Interviewer: What surface does this antibody Fv cover on its target, the TFIIS central domain of human PHD finger protein 3?

The target sequence is: IRQSVRHSLKDILMKRLTDSNLKVPEEKAAKVATKIEKELFSFFRDTDAKYKNKYRSLMFNLKDPKNNILFKKVLKGEVTPDHLIRMSPEELASKELAAWRRRENRHTIEMIEKEQREVE

The starting binder is: VH: QVQLVQSGAEVKKPGSSVKVSCKASGGLSIYSLVSWVRQAPGQGLEYLGYIFLLLDLINYNEKFKGRVTITADKSTSTAYMELSSLRSEDTAVYYCAREILLGASLMTGMAVWGQGTMVTVSS VL: DVVMTQSPLSLPVTLGQPASISCRSSQSLLDSYGNTNLNWFQQRPGQSPRRLIYKVSNRASGVPDRFSGSGSGTDFTLKISRVEAEDVGVYYCMQANWDSATFGQGTKLEIK

In silico complex, binder last:
């Protein structure tokens, strides 16, 4: 699993780098991908459900074409692998995705809907 | 409103394969998770698997391991489910269902359903 | 594998009266993000299933407010506050995660 995770992260970062105007060496994508997975495993100490859930969250937010910020910060080193694996889903997400998640959250949805009905 | 339009009913012999298509009107976005569910006559719903396009993730129910193949063609906005080595107990209505996932913390629903495809397996 | 058990399996109800359907899972459905992906579906006679409730208690778009969901952990309930003739059908709970989805057996709701 760990090698598969490193390969997937590398492919994502390489694709995003190639499709962008970033001036970052290609070899950095591979190095950063390996470091991210190493930090992820060091944090969870297992490849269990928590490891996999975080891995899927990272892949989603690094691959999401609507998230034009996260992958750039990661490749530039402005977000380190150590910091990246500790970021919350809201910190990882694009603005559109974060807004959608708030609308889908039961507690947030209930409060927003009640307030909107009273205004409108 | 997005509609999922499935291919027509099929009659198959035991040992053969069937491939059911599921076309999303209005497109099959990369955020789509398409699930397949079947329902034998008079029975409940049974999960077969899913495909999630953004991450190229595919999952199969272990009961059908080796017999089910799920694919998608983004250019035609169509998902496919193929069931091989058909048996009489595979006679069922096969449904596709779709969810749009905008994050990894909310896993699958089946928000929109196709009309179903009747597959009859008989000698 | 997660097993989902519904009760009752058959639910005759007088028109205008409340109905309640129980769904139990063989293990907790609380995930590492604090979410519970427990869903309820309605299948009217001769129709495809339709989602009623997602994430335990959120009504899907277009679902009347007489439908409500509740519960946590392993025990979940779908309630219909005032049953109408159009509510006849089979109701399913479903859990899902990245690795599986499992339906309950279904509860057939009929008007007495």
């Amino acid at each position: 699993i760990r090698q598969s995770v490193r390969h997937s992260l590398k492919d994502i970062l390489m694709k995003r780098l190639t499709d962008s105007n970033l001036k970052v060496p290609e070899e950095k994508a591979a190095k950063v991908a390996t470091k991210i997975e190493k930090e992820l495993f060091s944090f969870f100490r297992d490849t269990d459900a928590k490891y996999k859930n975080k891995y899927r969250s990272l892949m989603f937010n690094l691959k999401d074409p609507k998230n034009n910020i996260l992958f750039k910060k990661v490749l530039k080193g402005e977000v380190t692998p150590d910091h990246l694996i500790r970021m919350s889903p809201e910190e990882l997400a694009s603005k559109e995705l974060a807004a959608w998640r708030r609308r889908e959250n039961r507690h947030t949805i209930e409060m927003i809907e009640k307030e909107q009905r009273e205004v409108e | 409103q997005v509609q999922l339009v499935q291919s027509g009913a099929e009659v198959k012999k035991p040992g053969s394969s069937v491939k059911v298509s599921c076309k999303a009107s209005g497109g099959l976005s990369i955020y789509s998770l398409v699930s397949w569910v079947r329902q034998a006559p008079g029975q409940g719903l049974e999960y077969l698997g899913y495909i999630f396009l953004l991450l190229d993730l595919i999952n199969y129910n272990e009961k059908f391991k080796g017999r089910v193949t799920i694919t998608a063609d983004k250019s035609t906005s169509t998902a496919y489910m193929e069931l091989s080595s058909l048996r009489s107990e595979d006679t069922a209505v096969y449904y596709c269902a779709r969810e749009i996932l905008l994050g990894a913390s909310l896993m699958t629903g089946m928000a929109v359903w196709g009309q179903g495809t009747m597959v009859t397996v008989s000698s | 594998d997660v097993v989902m058990t519904q009760s009752p399996l058959s639910l005759p109800v007088t028109l205008g009266q409340p109905a309640s359907i129980s769904c139990r899972s063989s293990q907790s459905l609380l995930d590492s993000y604090g979410n519970t992906n427990l869903n309820w579906f309605q299948q009217r006679p001769g129709q495809s299933p339709r989602r009623l409730i997602y994430k335990v208690s959120n009504r899907a778009s277009g679902v009347p407010d007489r439908f409500s969901g509740s519960g946590s952990g392993t025990d979940f309930t779908l309630k219909i506050s005032r049953v109408e003739a159009e509510d006849v059908g089979v109701y399913y709970c479903m859990q899902a995660n990245w690795d599986s989805a499992t339906f309950g057996q279904g509860t057939k709701l009929e008007i007495k």

Designer: It covers a helix and adjoining loop, where hydrophobic M59 and F60 lie among charged R56, K63 and D64, and it also reaches P89 and W100. Binder residues carry VH or VL, all others are the target's, and numbering is sequential along each chain. Every structure and outcome here is computed, with no binding measurements behind it.

Interviewer: Does the VH L54Y/VL S32Q/VL S57D variant outperform the start?

Designer: No, it is predicted to bind far worse. In CDR-H2, VH L54 rests against F60 and K63, with a backbone hydrogen bond to K63. The binder now sits differently, and the bulkier tyrosine finds no stable partner. Neither VL position makes much contact, so losing the leucine is the likeliest cause.

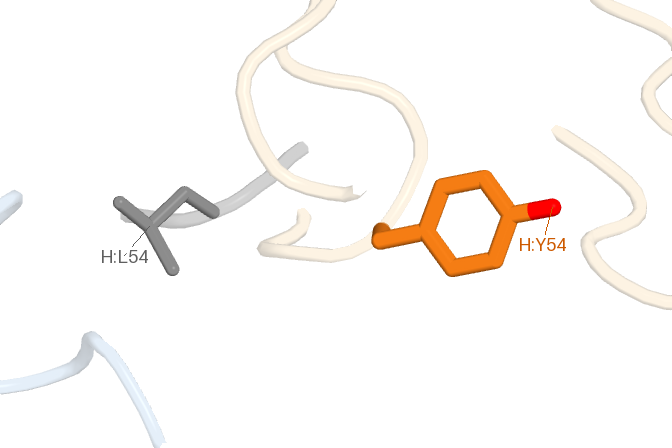
VH L54Y, with the old binder overlaid on the new pose, has its old side chain gray and its new one orange; target residues, otherwise blue, are too distant to draw. Throughout, dashed lines are the polar contacts of just the one model drawn; only those that persist from model to model count as bonds in the text.

Interviewer: What does VH L102V/VH A104M/VL W98K do to binding?

Designer: Predicted binding holds steady. In CDR-H3, VH position 102 moves from W100 to R101 and N105, while the methionine reaches P89 and A93. VL position 98 loses R56, and VH D56 loses its salt bridge to K63. Gains and losses may cancel.

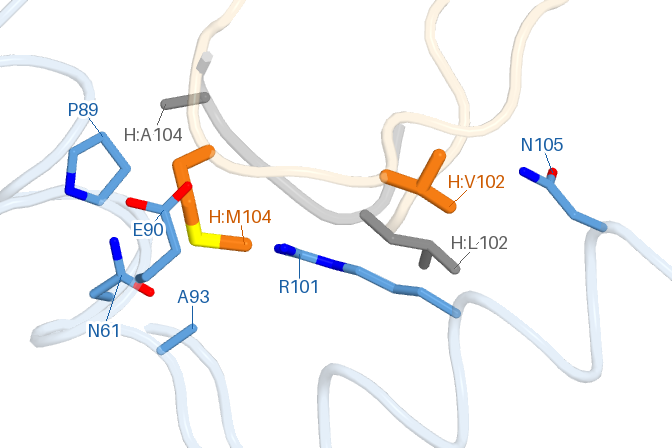
VH A104M/VH L102V is overlaid near target N61, P89, E90, A93, R101 and N105.

Interviewer: Can you tell me whether VH V34I/VH A104Y damages the interface?

Designer: No, a slight benefit is predicted, and this becomes the parent sequence for further changes. The tyrosine keeps alanine's contacts with S57 and F60, extends to N53 and R56, and hydrogen-bonds to N53. A ring with a polar tip plausibly suits this mixed surface, though VH I34, which makes no lasting contact, could contribute indirectly.

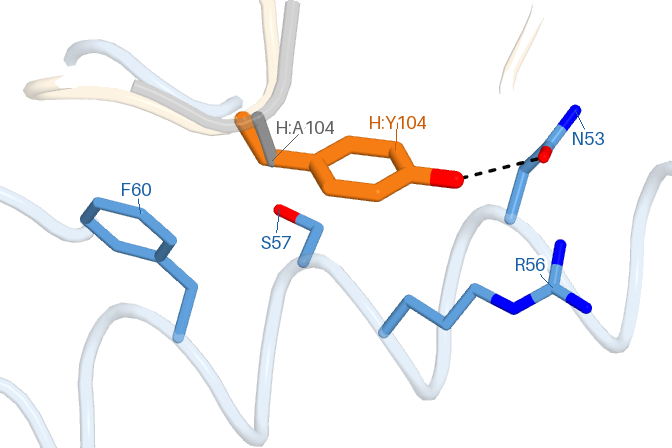
VH A104Y is overlaid beside target N53, R56, S57 and F60.

Interviewer: Does VH Y31W/VH L54W/VH R98M beat the parent sequence?

Designer: No, its prediction is far worse. VH Y31 and VH L54 both lie against F60 and D64, and the tyrosine hydrogen-bonds to D64. Tryptophans may crowd that patch, and replacing the noncontacting VH R98 may disturb CDR-H3, but the variant cannot be placed reliably enough to tell.

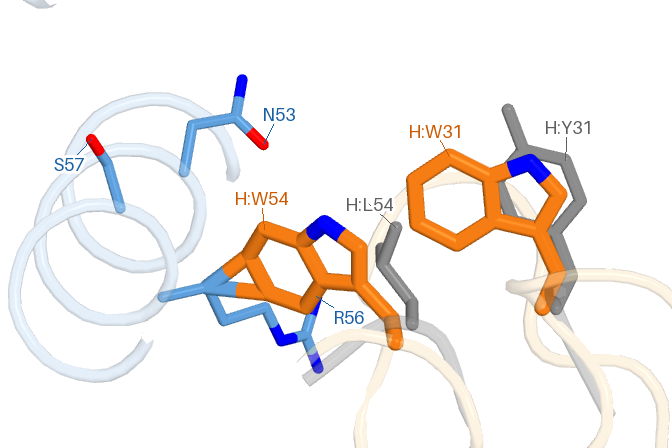
VH L54W/VH Y31W is overlaid near target N53, R56 and S57.

Interviewer: How does VH I100L/VL W98E/VL D99Q affect binding?

Designer: It weakens predicted binding. The salt bridge to R56 passes from VL position 99 to 98, and VH position 100 slides from T108 and I112 to I109 and E113. The shift costs the K63 salt bridge and the N53 hydrogen bond, which may explain the decline.

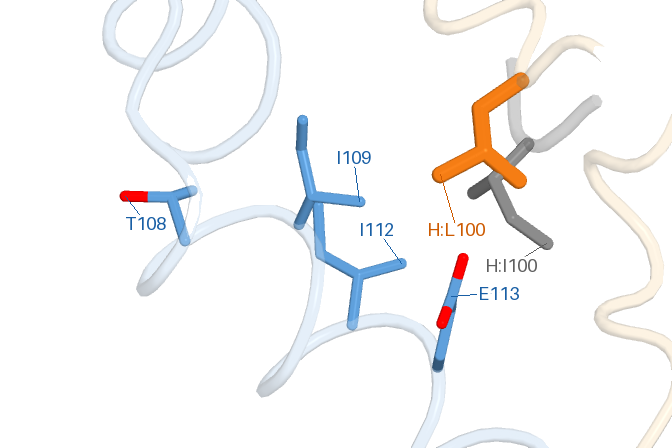
VH I100L appears with target T108, I109, I112 and E113.

Interviewer: Does VH E99Q/VH V112F/VL D99W harm the interface?

Designer: No, binding is predicted to improve, making this the parent sequence. In CDR-L3, tryptophan trades the R56 salt bridge for broad packing across A49, K52, N53 and R56. Neither new VH residue holds a target contact. The added packing may help, but the three changes share the credit.

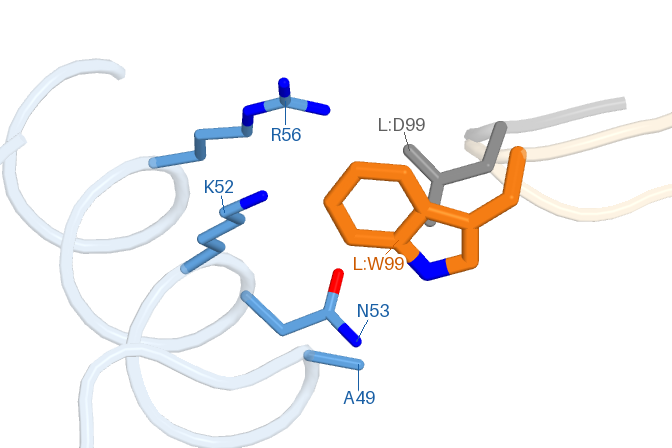
VL D99W appears with target A49, K52, N53 and R56.

Interviewer: Is VH Y104P/VH F112V/VL W99D an improvement?

Designer: No, predicted performance is on par. Proline keeps S57 and F60 but gives up N53 and R56, aspartate restores the R56 salt bridge, and valine only grazes the target. New contacts with Q116 and E120 may offset the losses.

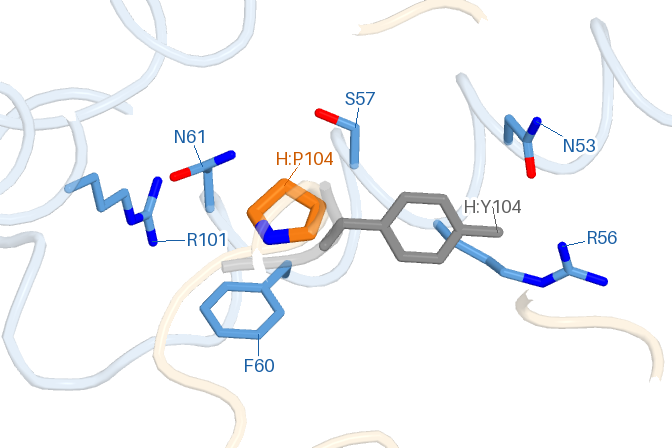
VH Y104P is shown with target N53, R56, S57, F60, N61 and R101.

Interviewer: What does VH S105D/VH L106D do?

Designer: It weakens modelled binding. VH L106 lies against L97 and R101, whereas its replacement hydrogen-bonds to N105. VH D105 meets P89 but approaches the like-charged E90. Repulsion in this shifted pose may contribute.

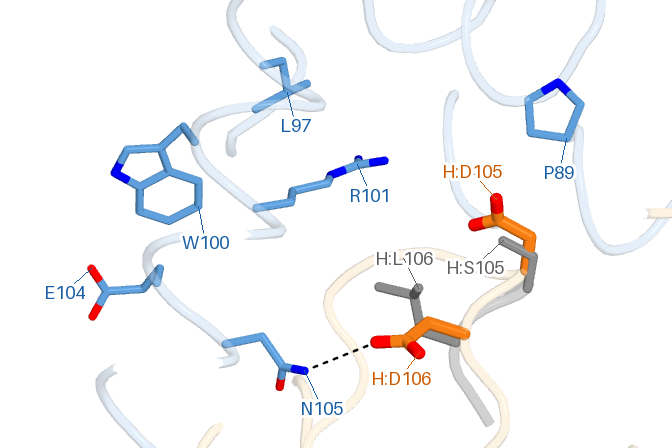
VH L106D/VH S105D is shown with target P89, L97, W100, R101, E104 and N105.

Interviewer: Would VH G103E/VH Y104L/VL S61E damage the interface?

Designer: Yes, predicted binding suffers badly, and no reliable pose emerges. VH G103 skims F60 and L97, where a charge may fit poorly. Leucine cannot make the tyrosine's hydrogen bond to N53, and VL S61 starts near acidic E110. Any of these could matter.

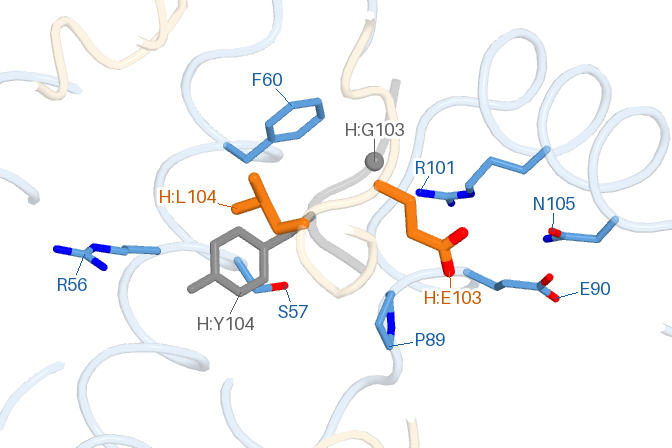
VH Y104L/VH G103E appears with target R56, S57, F60, P89, E90, R101 and N105.

Interviewer: Does VH S105D/VL S32D outperform the parent sequence?

Designer: No, the predictions are about level. Where serine only grazes P89 and R101, VH D105 rests on P89 and pairs with R101, while VL D32 brushes K50. The salt bridge may merely repay the cost of taking water away from its charges.

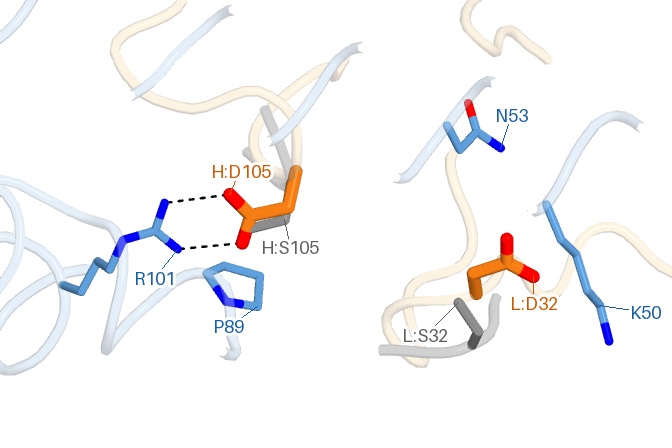
VH S105D/VL S32D appears with target K50, N53, P89 and R101.

Interviewer: What happens with VH G26Y/VH G103L/VH S105V?

Designer: Predicted binding drops sharply, although all three gain contacts: tyrosine with I112 and E115, leucine with R101, R102 and N105, and valine with R56, S57 and F60. VH Y104 loses its N53 hydrogen bond and VH L54 its packing against K63, suggesting that the added bulk displaces more useful interactions.

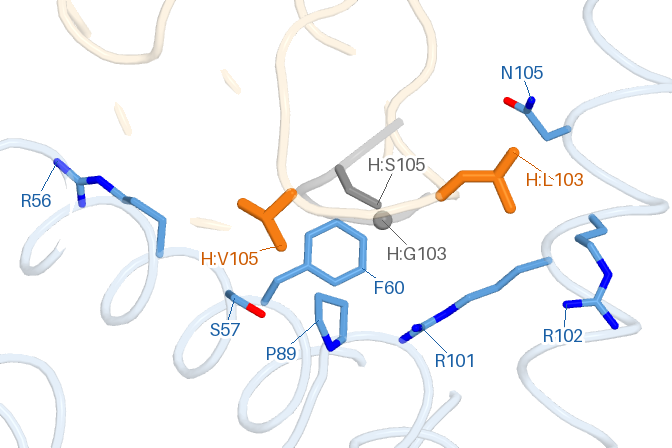
VH S105V/VH G103L is drawn with target R56, S57, F60, P89, R101, R102 and N105.

Interviewer: Does VH L101V/VH S105Y/VL W99D hurt the interface?

Designer: No, binding is expected to hold. Valine, like leucine, only skims F60, tyrosine settles against P89, and aspartate exchanges tryptophan's packing for the R56 salt bridge. Elsewhere, gains at E115 and F60 may balance lost packing at R56, K63 and K66.

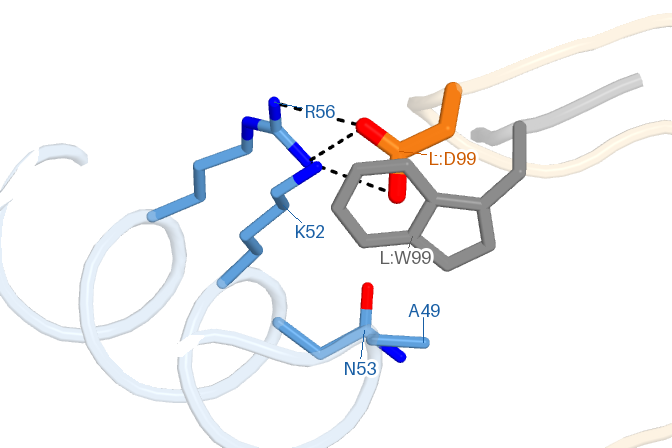
VL W99D is drawn with target A49, K52, N53 and R56.

Interviewer: Does VH L57E/VH F112D/VL W98S bind better?

Designer: No, it is predicted to bind far worse. Glutamate adds a salt bridge to R56 and serine a hydrogen bond to N53, but VH D112 sits near the like-charged E113, and VH Y104 leaves R56 and F60. The polar gains apparently cannot compensate.

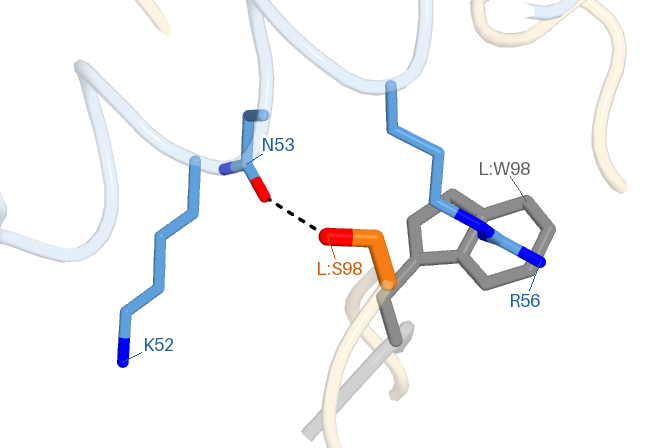
VL W98S is drawn with target K52, N53 and R56.

Interviewer: What does VH L106D/VL W99D do to binding?

Designer: It weakens computed binding. Both hydrophobic side chains give way to salt bridges, with R101 and R56 respectively. Meanwhile VH L54 and VH L57 lose their packing against K63 and R56, so loosening of CDR-H2 may outweigh the new charge pairs.

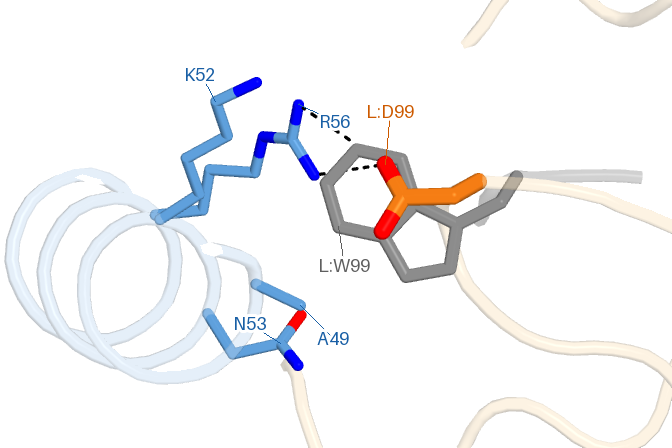
VL W99D appears beside target A49, K52, N53 and R56.

Interviewer: Is VH L106H/VL Y54Q/VL S61N damaging?

Designer: Yes, severely so in the prediction. Histidine keeps neither of leucine's contacts with L97 and R101, and the framework glutamine loses a faint touch on R106. VL N61 reaches E113, but VH Y104 lets go of N53, perhaps a poor trade of central contact for peripheral.

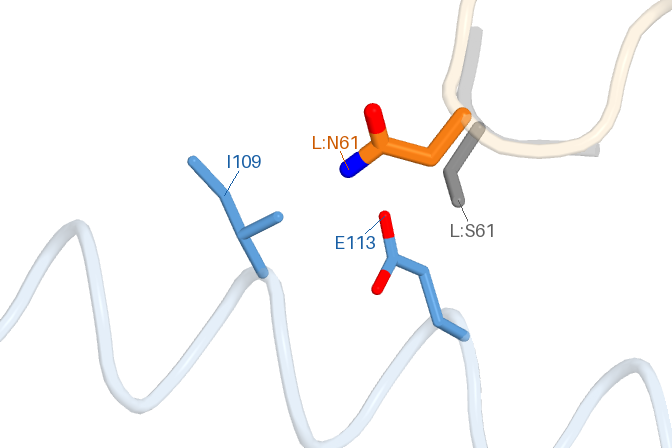
VL S61N is overlaid near target I109 and E113.

Interviewer: Does VH L106Y/VL S61K surpass the parent sequence?

Designer: No, predicted binding falls far short. Tyrosine loses the leucine's contacts, as histidine does, hinting that rings fit poorly here. In CDR-L2, lysine reaches R117 but brings its positive charge close to K114. Either change could be responsible.

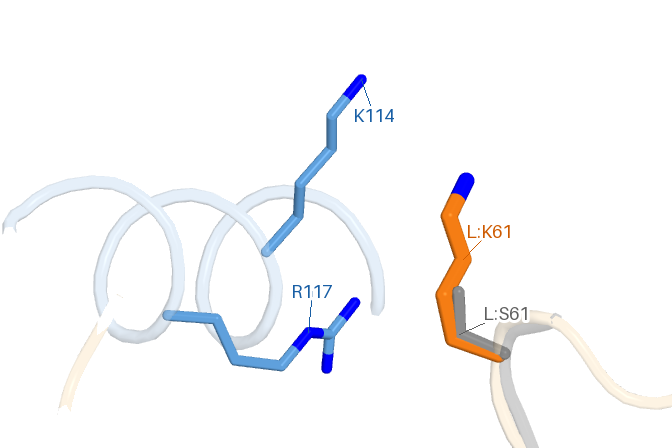
VL S61K is overlaid near target K114 and R117.

Interviewer: What is the effect of VH S105N/VH L106D/VL Y33D?

Designer: Modelled binding is much weaker. VL Y33 in CDR-L1 covers P89, and aspartate there holds nothing. The new VH residues only brush P89 and N105, and VH Y104 comes off F60. Too much nonpolar contact may disappear at once.

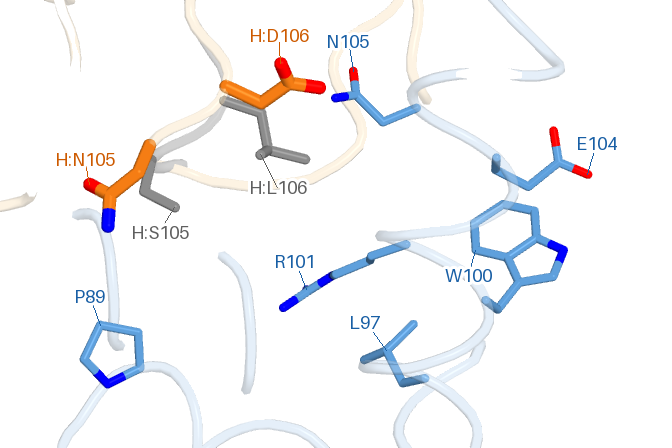
VH L106D/VH S105N appears with target P89, L97, W100, R101, E104 and N105.

Interviewer: Would VH I58T/VH F112V harm the interface?

Designer: No, predicted binding holds. Neither position has a lasting target contact before or after, which may explain the tolerance. Elsewhere, VL W99 loses A49 and K52 while CDR-H1 gains Q116 and E120.

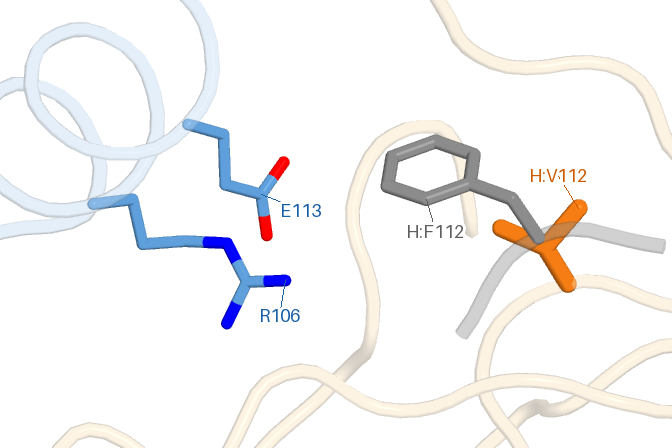
VH F112V appears with target R106 and E113.

Interviewer: Does VH L101V/VH L106D/VL W99D outperform the parent sequence?

Designer: Yes, it is predicted to bind better, and it is kept. VH V101 now rests firmly against F60, VL D99 pairs with R56, and VH D106 only grazes R101 and N105. Nearby, VH I100 gains T108, and VH L102 gains W100 and a backbone hydrogen bond to R101. The same changes without VH L101V fare worse, so valine matters here, perhaps by reseating CDR-H3. Its benefit seems to depend on context, since the variant combining it with VH S105Y/VL W99D is neutral.

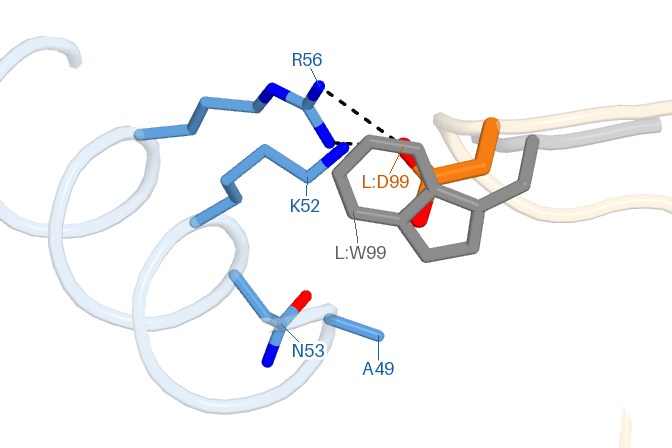
VL W99D is shown beside target A49, K52, N53 and R56.

Interviewer: Which design is best overall?

Designer: That last one, which has a confidently modelled interface and is predicted to bind far better than the start. It carries VH V34I/E99Q/L101V/A104Y/L106D/V112F, with VL back to its original sequence.

The final binder is: VH: QVQLVQSGAEVKKPGSSVKVSCKASGGLSIYSLISWVRQAPGQGLEYLGYIFLLLDLINYNEKFKGRVTITADKSTSTAYMELSSLRSEDTAVYYCARQIVLGYSDMTGMAFWGQGTMVTVSS VL: DVVMTQSPLSLPVTLGQPASISCRSSQSLLDSYGNTNLNWFQQRPGQSPRRLIYKVSNRASGVPDRFSGSGSGTDFTLKISRVEAEDVGVYYCMQANWDSATFGQGTKLEIK

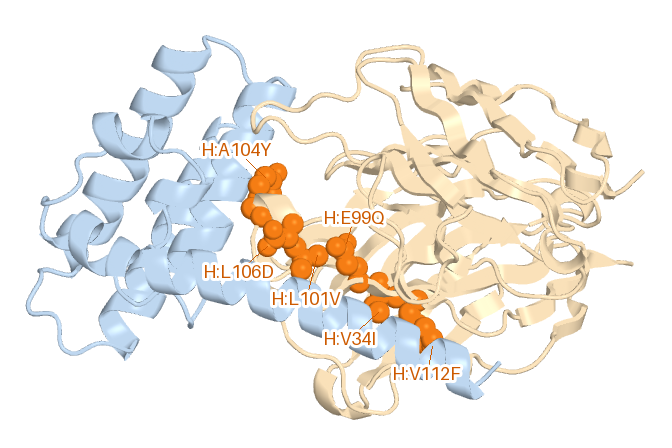
The whole final complex shows the target in pale blue, the binder in pale orange and side chains differing from the start as orange spheres.

Interviewer: So what does this target want from a binder?

Designer: The predictions favor hydrophobic cover for F60, supplied by aromatic VH F52 and aliphatic VH L54, VH L55 and VH V101. Tyrosine at VH 104 extends that cover to N53, though proline is tolerated in one combination. Polar partners surround this center: VH Y31 for D64, VH D56 for K63, and VL D99 for R56, where tryptophan can also serve. Farther out, nonpolar packing continues with VL Y33 on P89, VH L102 on W100, VH I100 on T108 and VH F112 on I112.

They disfavor variants with large rings at VH 54 or 106, replacements for glycine at VH 103, aspartate at VL 33, or like charges near E90, E113 or K114, although each warning comes from combined changes. Above all, they favor keeping the contacts from N53 to D64, since new ones at the edge often fail to make up for their loss.